# Antibody Fv variants against excisionase

Target, excisionase: MDDILVTSDLTSRYKISRKTLWSWQSADTMPRGFVCPFPPPDWPGNPNRWRSESIKEWEDKKKIN

Starting Fv, numbered sequentially along each chain: VH: EVQLVESGGGLVQPGGSLRLSCAASGYTISDAIYNWVRQAPGKGLEWVGDINTYRGTTNYNQNFKDRFTISRDKSKNTAYLQMNSLRAEDTAVYYCARFEVSESGEVYLAYWGQGTLVTVSS VL: DIQMTQSPSSLSASVGDRVTITCRASESISDDDNTYLNWFQQKPGKAPKLLIYSISNLHSGVPSRFSGSGSGTDFTLTISSLQPEDFATYYCHQTTVKSDAFGQGTKVEIK

This is the structural model for those sequences.
């Protein structure tokens, strides 16, 4: 069973506001150091939901290896 | 350790062109944001522009966007600065630098090359 | 476009002195969570070296005598006890969604 993360899990994980997490999701508003936007929710809703795999894939692309 | 190496600098006439290269050692030039920063003799640092090597998108200092083009070649893992219509005031050391990004989205230029000198003689 | 203005342009100091360099941004360089203000040291003939990022975070290997502070558009780099190896030029730097800019630099010389 995959772990599912909601918005509050992500704001806690990165120590950012919901407004900042929203801004990470667009190439026009993401930080200059990001190579790609934060992934959109796997299940949009209230709350938005992400698979932990989607988050890890994005984190791996952001890091230097 | 990440090491950046610029090359392609040299002497060029006014009105001429030159292409600079930035290559990373210690790993393949991975997807990141690579910046060009220049410094004229005795002067401060001036940001020229950058490229996102994953997306291919660029940003430019407006002073240069008509004459300078930043690009990359994924097959060679190299970023480039093409400089056209060169002028004496373009004489500078040109650095390649790469952003580091923290887990909370902090962004800073942690990795710098040693620079390559471009001299535009009249 | 955001301009970064440093003060002073140069200063002379003795080993052991407390040195303060200021930097002012022409407009905000913050979002909700981050302020994109960095400090660099540069010695003649060498590439710039990152000292401090996000106002006050020391980059790896930077001595604790270096510190940064500030808020809004006004920022400060402090060297608490100047050492012989600290004679260099110092630059503030901002990066925002659209662009980067450096201050004009502050040259720190031995008295």

All structures here are computed, and each effect on binding is a computational prediction, not an experimental measurement.

1. Light-chain Ser99Ala alters a CDR-L3 residue whose backbone hydrogen-bonds to target Arg32. The variant is disfavored by the calculation, so the starting design remains the current lead. Ala99 keeps the backbone bond, and the contacts do not explain the loss. The serine hydroxyl may help shape the loop.

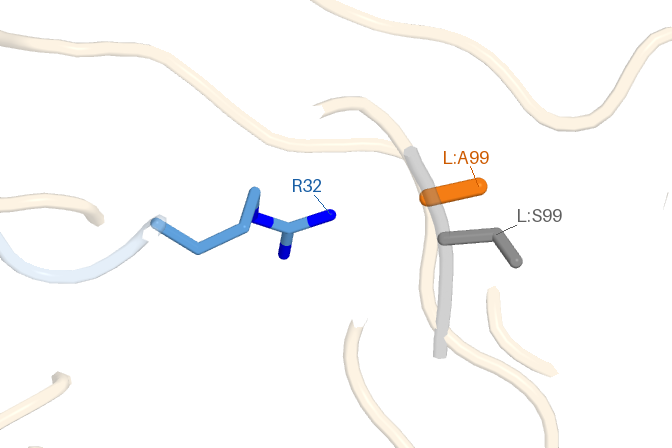
Light-chain Ser99Ala beside target Arg32, with the old side chain gray, the new one orange and target residues blue. Each close-up shows one of several predicted models, with close polar atoms joined by dashes; the discussion ignores those that don't recur across predictions.

2. Heavy-chain Ile33Ala shortens a CDR-H1 side chain that rests against target Gly33 and Val35. It is predicted to bind worse. Ala33 only grazes target Arg32, while heavy-chain Asn52 and Val107 lose their hold on target Val35 and Gly33. New packing by heavy-chain Asp50 and Tyr54 does not compensate. A methyl group is probably too small to support this target loop.

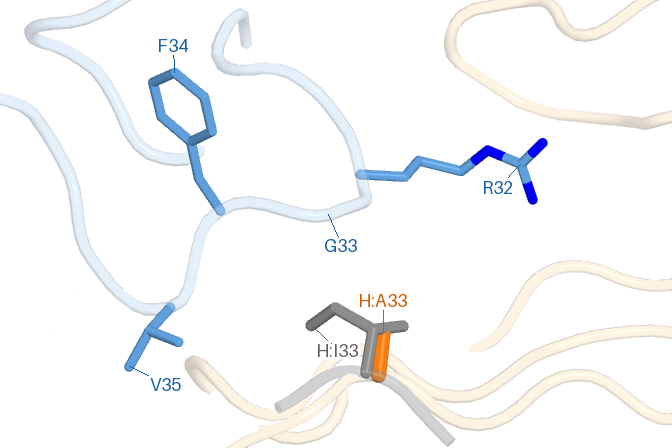
Heavy-chain Ile33Ala with target Arg32, Gly33, Phe34 and Val35.

3. Heavy-chain Val101Asp replaces a CDR-H3 valine that packs against target Gly33 and Phe34. The calculation strongly disfavors it. No reliable bound arrangement emerges, so there are no new contacts to read. A carboxylate pressed against a nonpolar patch would likely pay a high price for shedding its water.

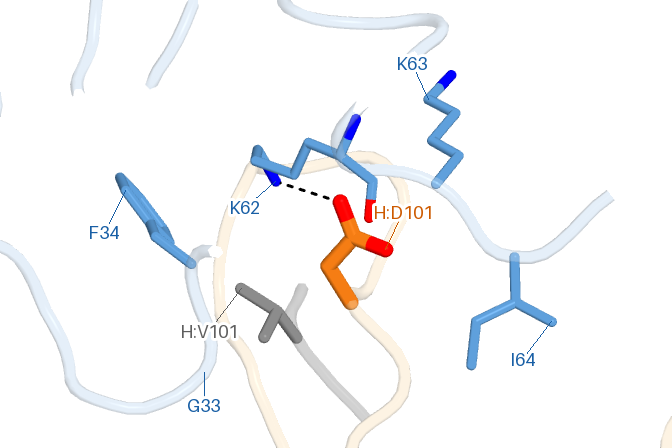
Heavy-chain Val101Asp with target Gly33, Phe34, Lys62, Lys63 and Ile64.

4. Heavy-chain Asn52Asp changes a CDR-H2 residue that lies against target Val35 and hydrogen-bonds to its backbone. This variant is far inferior by the score, and its placement on the target is uncertain. Aspartate has nearly the same shape as asparagine but is charged and cannot donate a hydrogen bond, so the site plausibly needs the neutral amide.

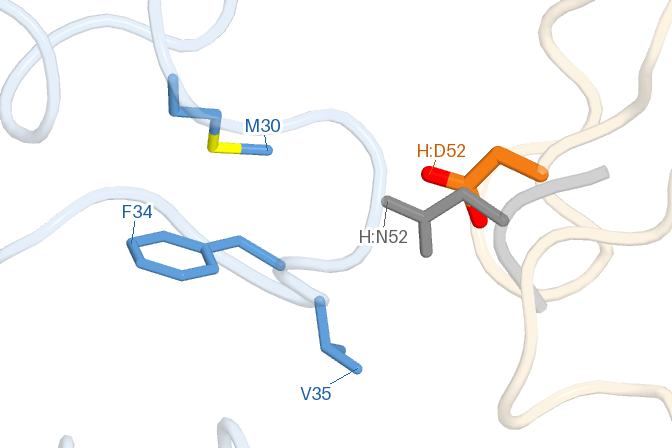
Heavy-chain Asn52Asp with target Met30, Phe34 and Val35.

5. Heavy-chain Ile33Leu puts an isomer in place of the isoleucine touching target Gly33 and Val35. Predicted binding is worse. Leu33 contacts target Arg32 and Gly33 but no longer Val35. Light-chain Asn34 picks up target Pro31, while light-chain Asp33 loses target Ile16 and Ser17. Alanine and leucine both give up the Val35 contact, which suggests that isoleucine's shape matters as well as its hydrophobicity.

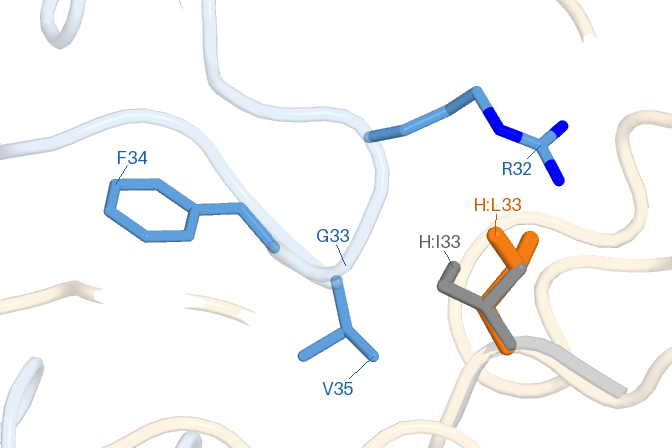
Heavy-chain Ile33Leu with target Arg32, Gly33, Phe34 and Val35.

6. Light-chain Asp32Ala removes a CDR-L1 carboxylate that hydrogen-bonds to target Ser17 and sits against Lys19. The score is essentially unchanged, and the swap is not kept. Ala32 only brushes target Ser17, Lys19 and Thr20. The original hydrogen bond may be worth little because water can satisfy the same groups.

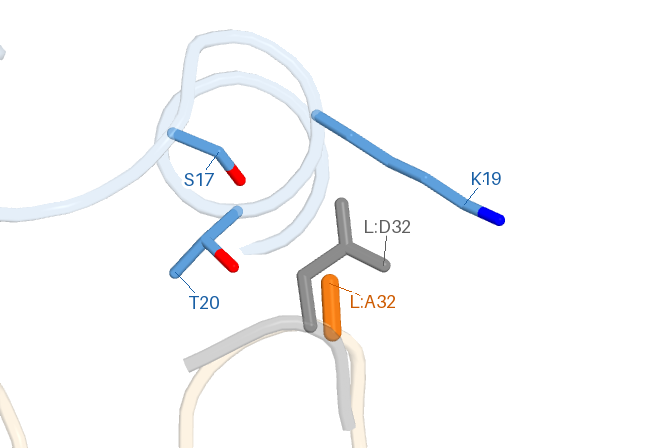
Light-chain Asp32Ala with target Ser17, Lys19 and Thr20.

7. Heavy-chain Arg98Tyr exchanges a residue at the base of CDR-H3 that leans on target Ile64. The calculation rates it level with the current lead, which stays in place. Tyr98 makes no persistent contact with the target, so this touch near the target's C-terminus appears dispensable.

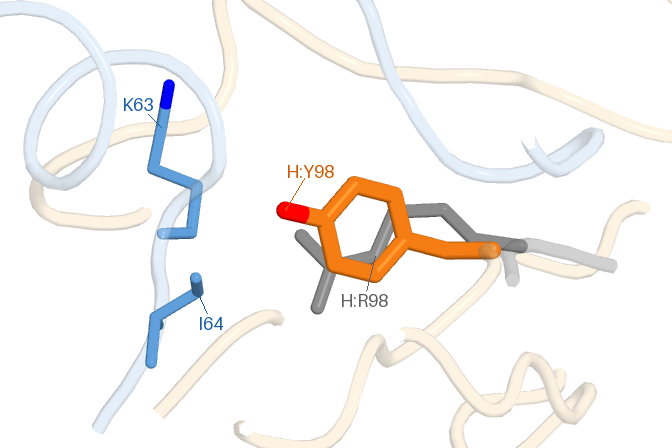
Heavy-chain Arg98Tyr with target Lys63 and Ile64.

8. Heavy-chain Ser104Phe enlarges a CDR-H3 residue that only skims target Tyr14, Ile16 and Trp24. The variant is predicted to bind better and becomes the current lead. Phe104 packs against target Tyr14 and Lys15, probably covering aromatic and aliphatic surface that serine cannot reach. CDR-L1 contacts also shift. Light-chain Asn34 gains hydrogen bonds to target Ser23 and the Thr29 backbone, and light-chain Asp32 bonds to target Thr20 while leaving Lys19. Light-chain Asp33 lets go of target Ile16 and the Ser17 backbone. Some of the benefit may come from this rearrangement.

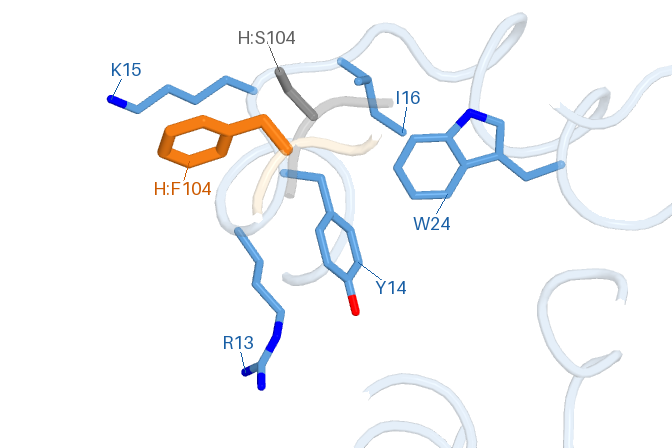
Heavy-chain Ser104Phe with target Arg13, Tyr14, Lys15, Ile16 and Trp24.

9. Light-chain Thr95Lys changes a CDR-L3 residue that, in the current lead, has only marginal contact with target Arg32. It is heavily disfavored by the calculation, which finds no dependable binding mode. A long, positive side chain would probably crowd and repel the arginine, and it could compete for the Fv's nearby aspartates.

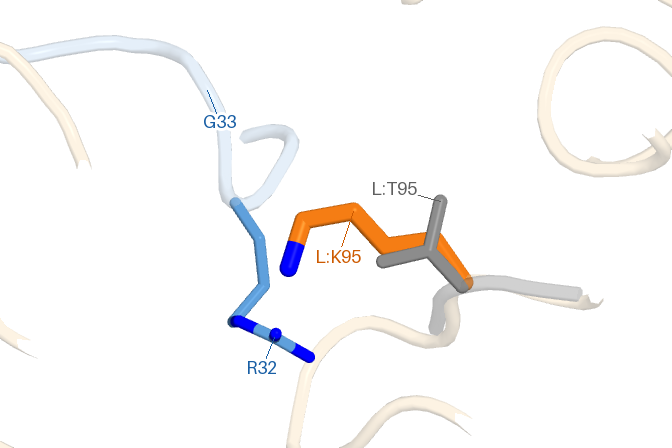
Light-chain Thr95Lys near target Arg32 and Gly33, with the variant overlaid on the earlier design's pose.

10. Light-chain Asp31Pro replaces a CDR-L1 aspartate that just grazes target Thr20. This variant is superior by the score and takes over as the current lead, with heavy-chain Phe104 retained. Pro31 has no lasting target contact, and the hydrogen bond from light-chain Asp32 to target Thr20 disappears, so the contacts do not account for the gain. Proline may stiffen the loop in a useful shape, or removing a charge from a run of aspartates may ease repulsion.

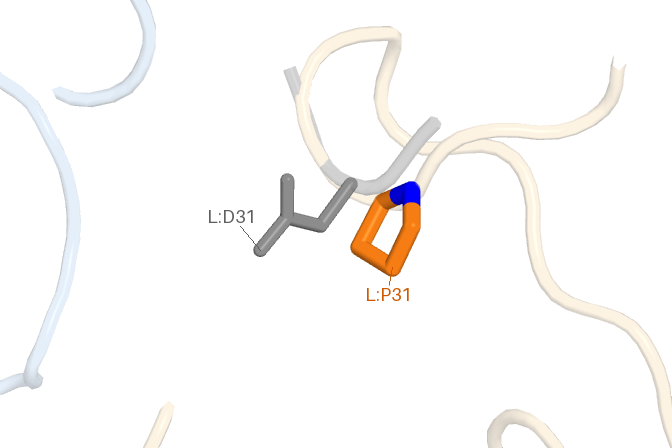
Light-chain Asp31Pro, with no target residue near enough to be drawn.

11. Heavy-chain Glu103Pro alters a CDR-H3 residue in faint contact with target Tyr14. Predicted binding is about the same, and the current lead keeps its glutamate. Pro103 only brushes target Tyr14 and Lys62. The position seems to tolerate both a lost charge and a constrained backbone without profiting from the exchange.

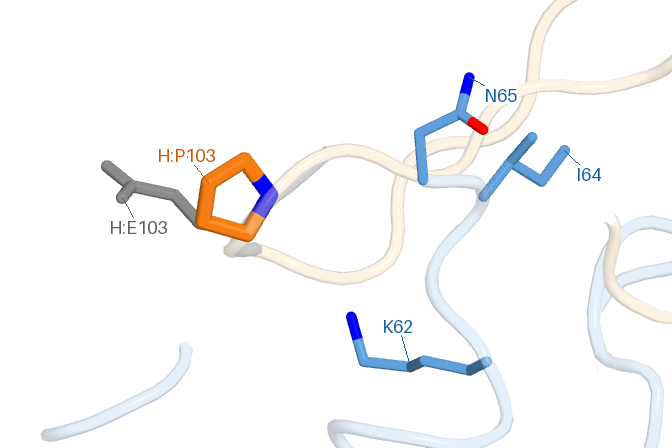
Heavy-chain Glu103Pro with target Lys62, Ile64 and Asn65.

12. Heavy-chain Phe104Trp enlarges the ring that rests on target Tyr14 and Lys15. The result is inferior by the score, so phenylalanine stays. Trp104 packs against the same residues, leaving no obvious cause in the contacts. With both serine and tryptophan ranking below phenylalanine, the site may suit a medium-sized nonpolar ring.

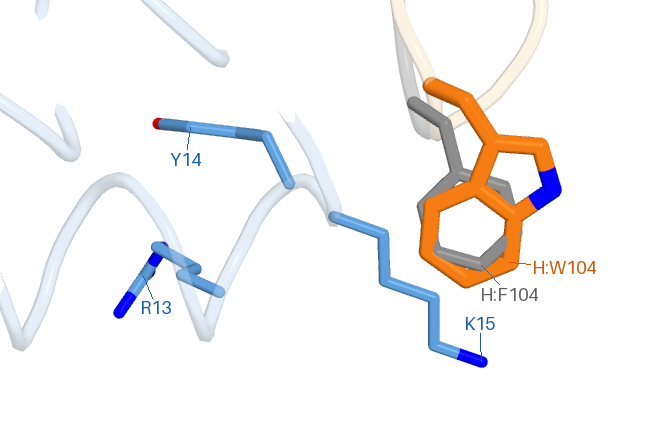
Heavy-chain Phe104Trp with target Arg13, Tyr14 and Lys15.

13. Heavy-chain Tyr54Asp replaces a CDR-H2 tyrosine that now packs against target Val35 and Lys61 and hydrogen-bonds to the lysine. The calculation shows no clear preference, and the tyrosine is retained. Asp54 still touches target Val35 but loses Lys61. Either the lysine contact contributes little, or longer-range attraction to this basic part of the target offsets its loss.

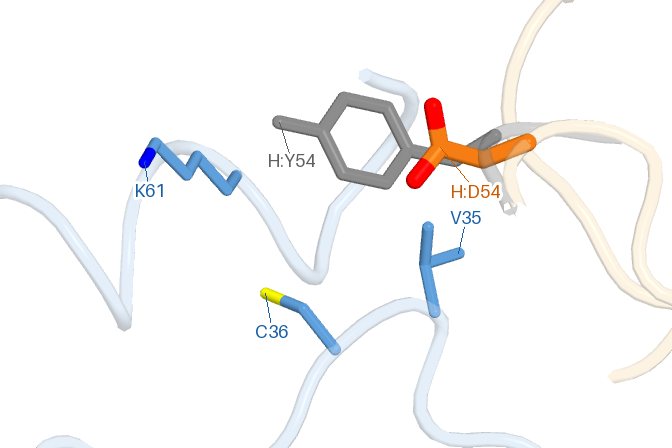
Heavy-chain Tyr54Asp with target Val35, Cys36 and Lys61.

14. Light-chain Tyr36Phe removes the hydroxyl from a CDR-L1 ring that lightly touches target Pro31. The variant scores on a par with the current lead and is not adopted. Phe36 makes the same glancing contact, suggesting that the hydroxyl does little at this interface.

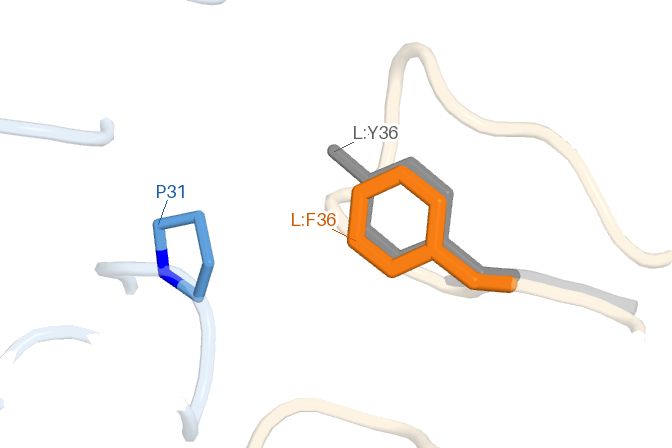
Light-chain Tyr36Phe with target Pro31.

15. Heavy-chain Asp50Asn neutralizes a CDR-H2 residue that packs against target Arg32 and forms a salt bridge with it. It is predicted to bind much worse, and no trustworthy complex is obtained. Because the side chain hardly changes in size, the negative charge is the likely requirement. An arginine enclosed by the antibody needs countercharge, which an amide cannot supply.

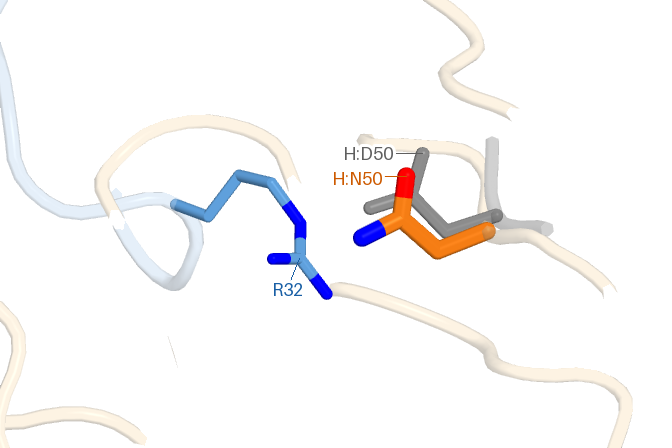
Heavy-chain Asp50Asn near target Arg32, with the variant overlaid on the earlier design's pose.

16. Heavy-chain Ser102Ile puts a branched, nonpolar side chain at a CDR-H3 position that only just reaches target Lys62 in the current lead. The calculation disfavors it by a wide margin, and serine stays. Ile102 finds no stable target contact, and other heavy-chain residues lose packing: Val101 with target Phe34, Phe104 with target Lys15, and Val107 with target Pro31. New contacts from heavy-chain Ile33 to target Arg32, heavy-chain Val101 to target Lys63 and light-chain Asp32 to target Thr20 do not make up for this. Isoleucine probably distorts or displaces CDR-H3.

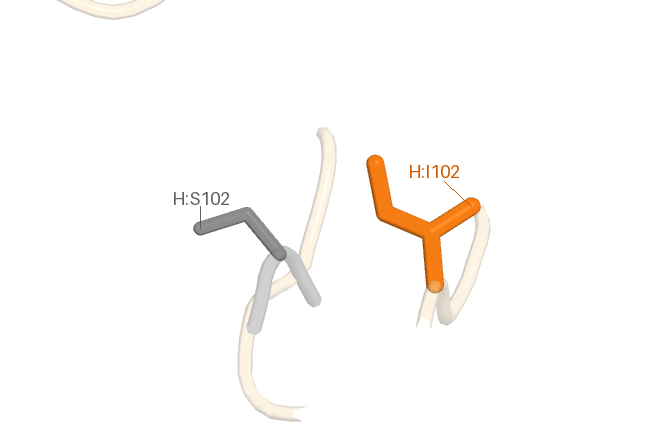
Heavy-chain Ser102Ile, with the earlier binder overlaid on the new pose and no target residue near enough to be drawn.

The best design overall carries heavy-chain Ser104Phe and light-chain Asp31Pro. It is predicted to bind better than the starting Fv, with moderate confidence in the modelled interface.

Final Fv: VH: EVQLVESGGGLVQPGGSLRLSCAASGYTISDAIYNWVRQAPGKGLEWVGDINTYRGTTNYNQNFKDRFTISRDKSKNTAYLQMNSLRAEDTAVYYCARFEVSEFGEVYLAYWGQGTLVTVSS VL: DIQMTQSPSSLSASVGDRVTITCRASESISPDDNTYLNWFQQKPGKAPKLLIYSISNLHSGVPSRFSGSGSGTDFTLTISSLQPEDFATYYCHQTTVKSDAFGQGTKVEIK

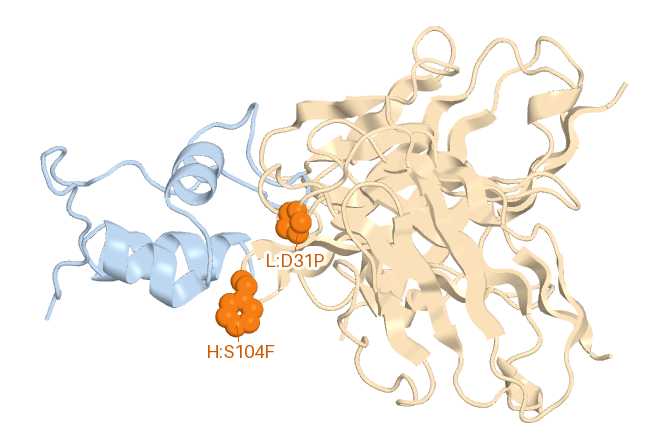
The whole final complex, with the target pale blue, the Fv pale orange and the side chains that differ from the start shown as orange spheres.

The predictions favor a binder built around the target loop from Arg32 to Val35. Target Arg32 calls for an acidic, polar pocket. Heavy-chain Asp50 and light-chain Asp100 form salt bridges to it, while heavy-chain Asn35, light-chain Thr95 and the backbones of light-chain Thr96 and Ser99 add hydrogen bonds. Of these, Asp50, Thr95 and Ser99 are tested, and each outperforms its replacement.

Target Gly33, Phe34 and Val35 suit closely fitted nonpolar side chains, notably heavy-chain Ile33 and Val101, with the untested heavy-chain Phe99 and Val107 alongside. A neutral amide at heavy-chain Asn52 meets the target Val35 backbone. Beyond this core, the calculation prefers phenylalanine at heavy-chain 104 against target Tyr14 and Lys15, a small polar serine at heavy-chain 102, and proline at light-chain 31, where the benefit seems indirect. Heavy-chain 54, 98 and 103 and light-chain 32 and 36 tolerate the swaps tried.

The predictions argue most strongly against neutralizing heavy-chain Asp50, placing lysine beside target Arg32, introducing aspartate at heavy-chain 52 or 101, and putting branched bulk at heavy-chain 102. They also discourage shrinking or reshaping heavy-chain Ile33 and enlarging heavy-chain Phe104 to tryptophan.